# A helical minibinder against holo-[acyl-carrier-protein] synthase

A tryptophan, next in sequence to a loop phenylalanine, is the landmark of this site on holo-[acyl-carrier-protein] synthase from Fibrobacterota. The surrounding surface is mostly helical and mixes aromatic side chains with charged ones. Binding was never measured here, and every structure and outcome comes from computational prediction.

Target sequence: MIKGIGTDVVEIQRIEKMISNYGDLFLKKVFTEQEMAFCNRMAFPAPHFAGRWAAKEAFYKALPVSCQQHSFWKSIEIIPGEDGRKPVVRIIDEKLKEVLKGESVSSVHVSISHERSICTAVVIIE

Starting binder, 85 residues: GITREEVREAAKEALEKMSDEQAQLFIEIAFDFIDRARSQSQLAVAEEFVDRFAELAEEFPDGPFGPDDPPAERILFLAARDLLQ

Predicted complex (target, then binder):
Amino acid sequence: MIKGIGTDVVEIQRIEKMISNYGDLFLKKVFTEQEMAFCNRMAFPAPHFAGRWAAKEAFYKALPVSCQQHSFWKSIEIIPGEDGRKPVVRIIDEKLKEVLKGESVSSVHVSISHERSICTAVVIIE
Amino acid sequence: GITREEVREAAKEALEKMSDEQAQLFIEIAFDFIDRARSQSQLAVAEEFVDRFAELAEEFPDGPFGPDDPPAERILFLAARDLLQ
Repeated sequence: MIKGIGTDVVEIQRIEKMISNYGDLFLKKVFTEQEMAFCNRMAFPAPHFAGRWAAKEAFYKALPVSCQQHSFWKSIEIIPGEDGRKPVVRIIDEKLKEVLKGESVSSVHVSISHERSICTAVVIIE
Repeated sequence: GITREEVREAAKEALEKMSDEQAQLFIEIAFDFIDRARSQSQLAVAEEFVDRFAELAEEFPDGPFGPDDPPAERILFLAARDLLQ
């Protein structure tokens, strides 16, 4: 049974401006070291950072209201799946794990897409 | 007055001193300002967001937004406005 759905859209340029103005000071506040390492290996890192930004925002929106106060950007990370193609959400904050278990959440799904100017993400929590 | 470069340098120093949670609140307020400034009068939006940044500074009395000259809320507002373009 689906417990929540969230979506988000972000302009890649907004993420580019934050990187241009603030660099790692911005990135380290939003993304984990694993996320930064992955995105920085890409030919154009900003779309990949923007996609993960949208996914983190979509995840927050998909959460049961009781869980939202325990979720911050770095409470989760968006990592490549086993074959490196589909992203997966990894919950890293122990308090968030606890409250999700209390709401009987069994799985979290994410899909990220982008074109030249925007990234979109959809998160489904079951 | 303060230049855009001086604003960016002050904002970098603030970000460096902020906890992750403080930084999240700041960036969320800044992006909300950008979204609203695109659809509403800049004067009305500026007045609201200066107040929101002042409230942020009060929630973190020992944070990077302590009493400064210029005030922390002004630096944060100017940093957000710099992103608007």

Each candidate carried a few binder replacements and was compared with the parent, meaning the best design up to that point.

## Helices 2 and 4

The first candidate was D20E+R38Q+L84M. Binder Asp20 formed salt bridges with target Lys29 and Lys74, Arg38 paired with target Glu11 near the like-charged Arg14, and Leu84 grazed target Lys17. Predicted affinity fell sharply. The model could not place this binder reliably, so disrupted charge pairing is only a plausible explanation.

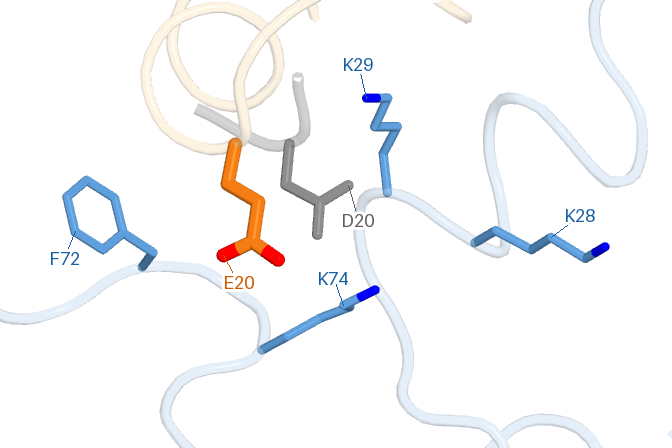
D20E near target Lys28, Lys29, Phe72 and Lys74, with the old side chain gray, the new one orange and target residues blue. Dashes in these pictures mark polar contacts in a single prediction; the text goes by what most predictions agree on, which may be fewer bonds.

I27M+A79V altered Ile27, which nestled among target Met18, Phe26, Trp53 and Trp73, and Ala79, which brushed target Tyr22. The result was a predicted loss. Met27 kept Phe26 and Trp73 and reached target Lys29, but left Met18 and Trp53. Val79 still hardly met Tyr22, while binder Asp82 lost its hydrogen bond to target Asn21 and Leu83 its packing against target Lys17. Methionine may fill this hollow less well, although either replacement could have contributed.

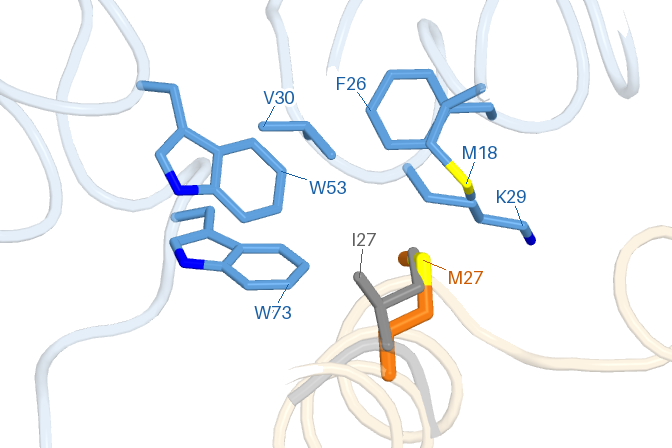
I27M among target Met18, Phe26, Trp53 and Trp73.

In E13R+L25A+E28Q, only binder Glu28 had a steady contact, lying against target Trp73 and close to the acidic Glu57. Predicted affinity rose, and this candidate became the parent. Gln28 stayed against Trp73, while Arg13 and Ala25 made no lasting contact. Relief of repulsion from Glu57 is a reasonable inference, but no candidate tested E28Q alone.

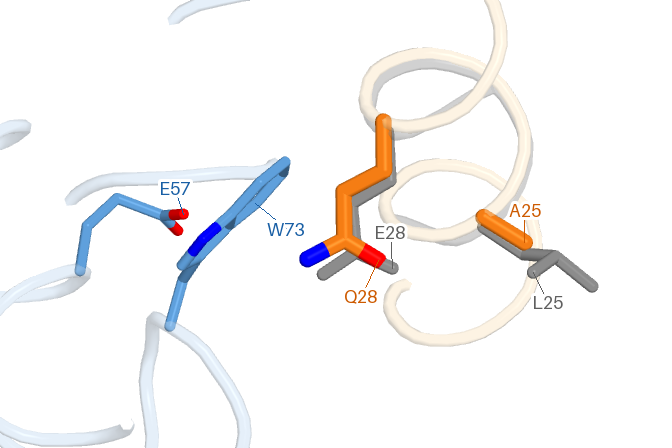
E28Q and L25A, with target Glu57 and Trp73.

## The patch around target Trp53

Next came F31L+D51E. Binder Phe31 rested against target Arg14, Met18 and Trp53, whereas Asp51 had no steady partner. The pair was predicted to diminish binding greatly. Leu31 no longer reached Met18, Glu51 remained unengaged, and binder Gln28 gained a hydrogen bond to target Glu57. The smaller leucine probably covered the patch less completely than the flat ring.

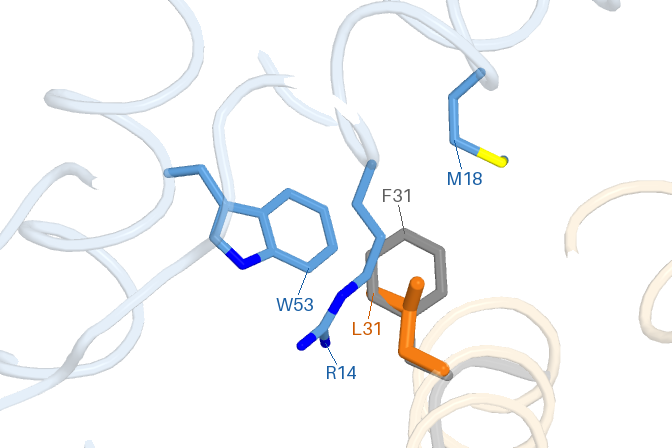
F31L beside target Arg14, Met18 and Trp53.

F31D+L83H changed the same ring along with Leu83, which touched target Lys17 and Met18 and made a backbone hydrogen bond to Lys17. A large predicted loss followed, with no dependable binding arrangement. Both replacements brought polar groups toward Met18, and burying an aspartate there would likely be costly.

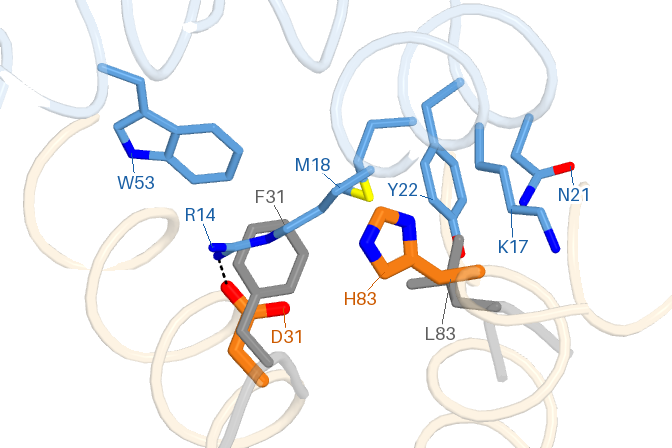
F31D and L83H around target Arg14, Lys17, Met18 and Trp53.

E21N+F31I combined another replacement of Phe31 with one at binder Glu21, which leaned on target Phe72. This was predicted to be strongly deleterious, and the complex was too uncertain to interpret. Isoleucine is hydrophobic but cannot mimic a ring, and the shorter asparagine may also have mattered.

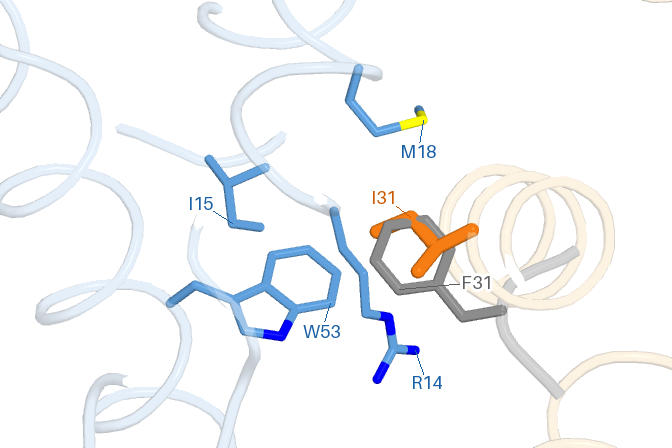
F31I with target Arg14, Ile15, Met18 and Trp53.

## Helix 1 and the loop after it

K12V+L15Y involved binder Lys12 and Leu15, both lying against target Tyr22 and Leu25. The Leu15 backbone also hydrogen bonded to target Lys29. Predicted affinity decreased steeply. Both new side chains kept their packing partners, but that backbone bond disappeared, as did the bond from binder Asp82 to target Asn21. The bulkier tyrosine may have shifted the helix.

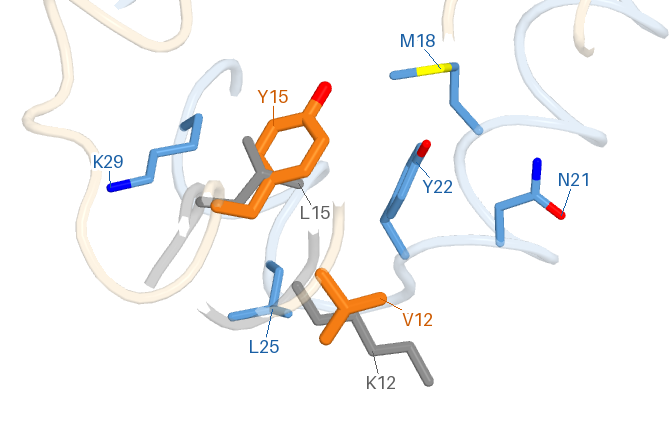
L15Y and K12V near target Tyr22, Leu25 and Lys29.

L15D+S19E replaced that leucine together with Ser19, a loop residue that only skimmed target Lys29. The predicted loss was large, and the binder's position was left unresolved. A carboxylate would be expected to suit the nonpolar surface of target Tyr22 and Leu25 poorly, even with a lysine nearby.

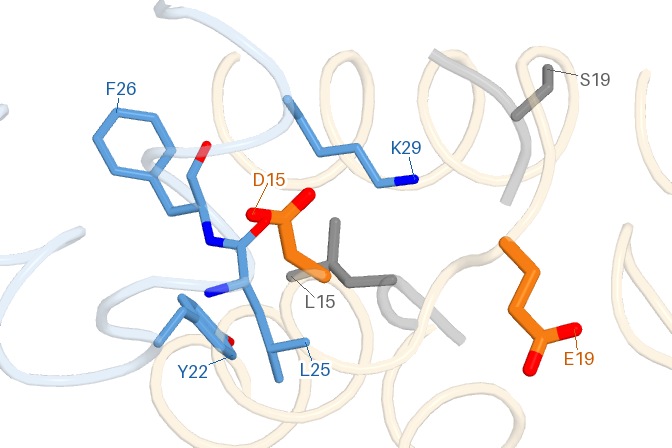
L15D and S19E, laid onto the parent's pose, with target Tyr22, Leu25, Phe26 and Lys29.

## The flanks of target Trp73 and Tyr22

In Q28R+R38E+Q40G, binder Gln28 had touched target Trp73, Arg38 had paired with target Glu11, and Gln40 had no regular contact. Predicted affinity dropped a long way. Arg28 stayed on Trp73 and formed a salt bridge with target Glu57, and Phe31 reached target Ile15. However, neither Glu38 nor Gly40 engaged the target, and Asp82 lost target Asn21. The broken Glu11 pairing, or a helix loosened by glycine, may have outweighed the new bridge.

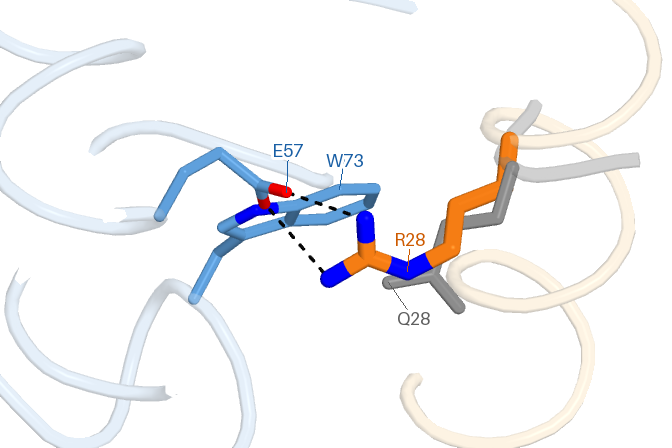
Q28R with target Glu57 and Trp73.

Q28V+A79V+D82S changed Gln28 beside target Trp73, Ala79 at the edge of target Tyr22, and Asp82, the hydrogen bond partner of target Asn21. The combination was predicted to diminish binding severely. No trustworthy complex emerged, although serine may be too short to reach Asn21, and valine generally favors helices less than the residues it replaced.

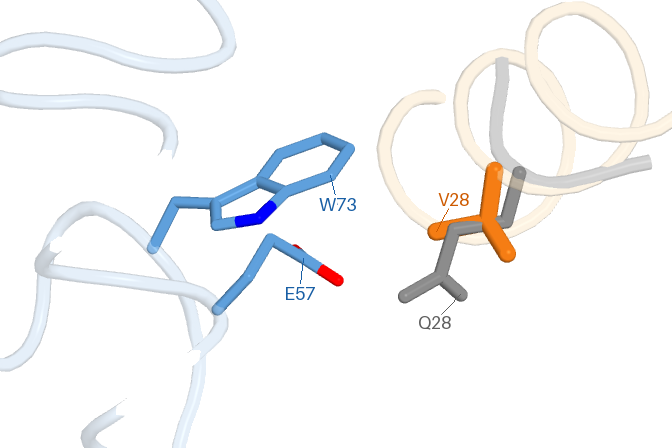
Q28V with target Glu57 and Trp73.

A11Y+L15F put rings in place of binder Ala11, which touched target Tyr22, and Leu15, which met target Tyr22, Leu25 and Lys29. Predicted affinity fell. Yet Tyr11 stayed against Tyr22, Phe15 kept the leucine's contacts and added packing against Lys29, and binder Arg8 gained a hydrogen bond to target Asn21. These contacts do not explain the loss.

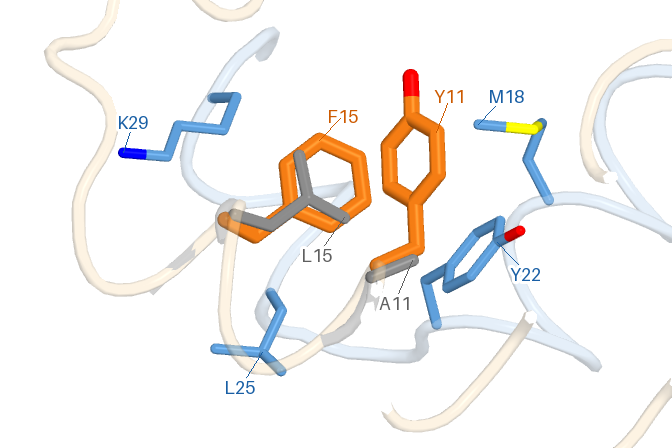
L15F and A11Y with target Met18, Tyr22, Leu25 and Lys29.

Q24N+A79R shortened binder Gln24, which lay against target Phe72 and Trp73 and hydrogen bonded to the Trp73 backbone, and enlarged Ala79 near target Tyr22. This gave a large predicted loss and no credible docking. Asparagine may fall short of that backbone, or arginine may crowd the space at position 79.

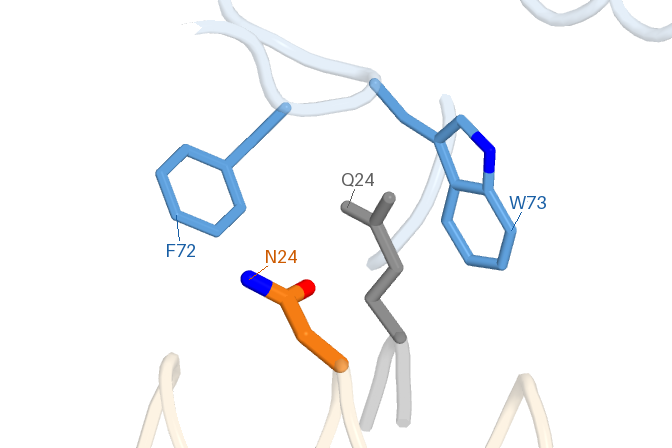
Q24N, laid onto the parent's pose, with target Phe72 and Trp73.

L15I+S19T+D82T returned to Leu15 on target Tyr22 and Leu25, Ser19 near target Lys29, and Asp82 at target Asn21. Predicted affinity decreased drastically, and the model settled on no clear placement. All the new side chains branch close to the backbone, which may have strained the local fit.

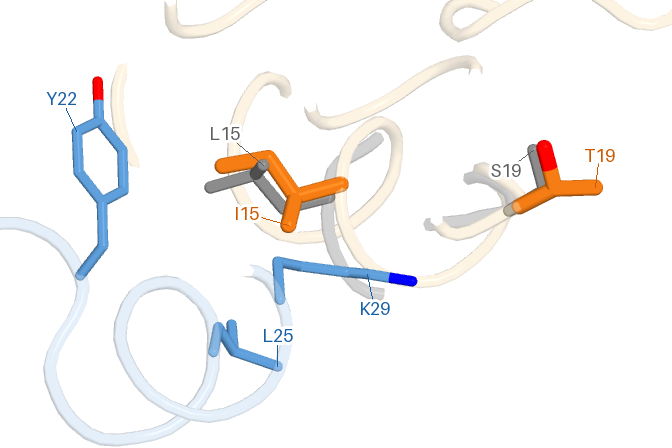
L15I and S19T with target Tyr22, Leu25 and Lys29.

## The binder's outer positions and helix 2

G63S+E73Y changed a loop glycine and a helix 4 glutamate of the binder, neither in steady contact with the target. The pair was predicted to boost binding and was carried forward as the parent. Binder Ser63 and Tyr73 made no steady contacts either, so the interface offers no explanation. An effect on the binder's own fold is possible.

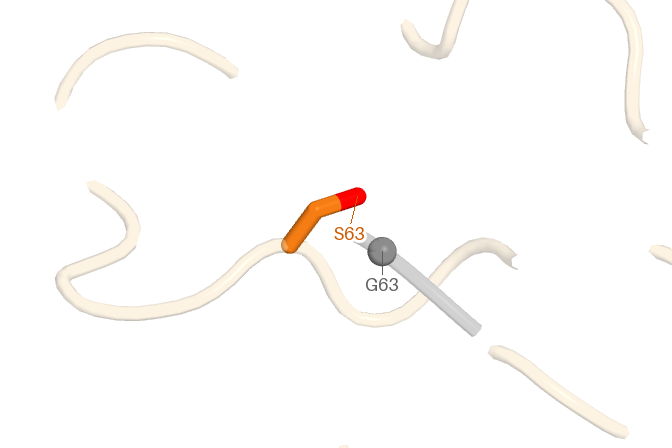
G63S, with no target residue close enough to be drawn.

D20E+F31H revisited Asp20, paired with target Lys29 and Lys74, and Phe31, set against target Arg14, Met18 and Trp53. Predicted affinity fell heavily, leaving the binding geometry uncertain. Histidine is smaller and more polar than phenylalanine, and glutamate's extra length may misplace the charge, but their effects cannot be separated.

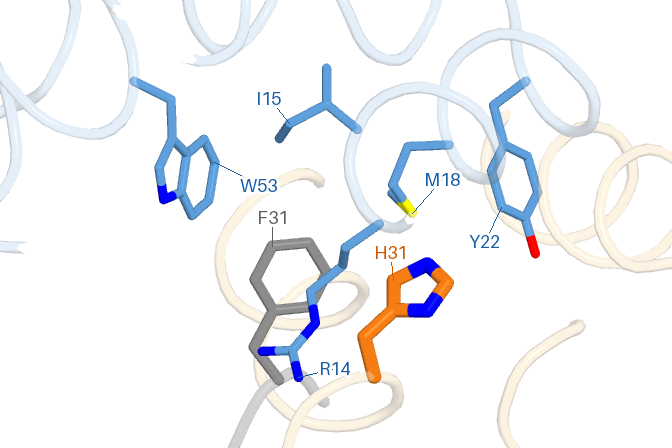
F31H, laid onto the parent's pose, with target Arg14, Met18 and Trp53.

I27V+F31Y made conservative changes to Ile27 and Phe31, which shared target Met18 and Trp53. It was predicted to be highly deleterious, with no reliable pose to inspect. Valine could leave a cavity, and the tyrosine hydroxyl might lack room or a partner.

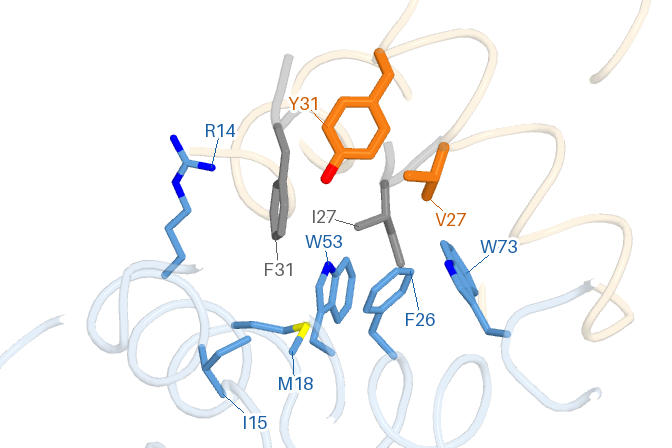
I27V and F31Y among target Arg14, Met18, Phe26, Trp53 and Trp73.

I29L+E59R involved binder Ile29 and Glu59, neither with a regular target partner. It was predicted to be neutral, and the parent was retained. The new side chains also stayed clear of the target, which probably explains the tolerance, though binder Gln28 picked up a hydrogen bond to target Glu57.

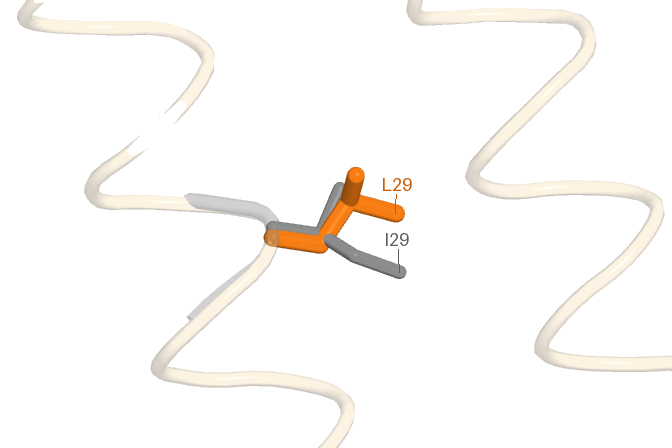
I29L, with no target residue close enough to be drawn.

## The interface as a whole

The best design carried E13R+L25A+E28Q+G63S+E73Y. It showed a predicted gain over the start and a confidently modelled interface.

Final binder: GITREEVREAAKRALEKMSDEQAQAFIQIAFDFIDRARSQSQLAVAEEFVDRFAELAEEFPDSPFGPDDPPAYRILFLAARDLLQ

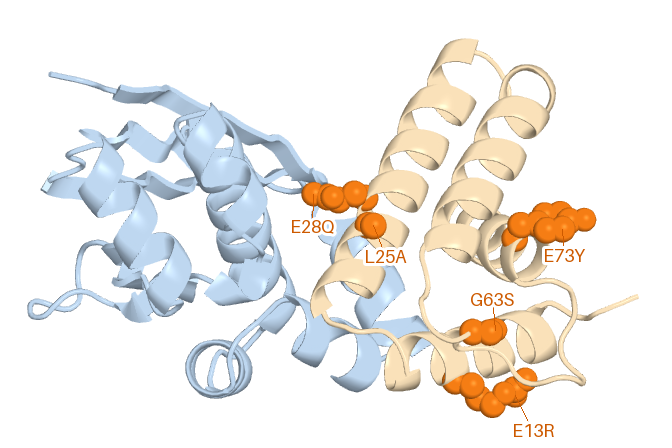
The final complex, with the target pale blue, the binder pale orange and side chains that differ from the start as orange spheres.

Because replacements always came in groups, preferences at single positions remain inferences. The predictions favor a closely fitted hydrophobic center, with binder Ile27 among target Met18, Phe26, Trp53 and Trp73, Phe31 against target Arg14, Met18 and Trp53, and Leu15 by target Tyr22. Every candidate that altered one of these had lower predicted affinity, even with similar side chains.

Around that center, the models favor a glutamine at binder position 24 that reaches the target Trp73 backbone, and a neutral amide at 28 near target Glu57. They also favor keeping Asp20 for target Lys29 and Lys74, Arg38 for target Glu11, Asp82 for target Asn21 and Leu83 against target Met18. Asp35 paired with target Arg14 but was never varied. The predictions argue against placing charge or polarity in the hydrophobic center, resizing its side chains, or giving up existing polar contacts to make new ones.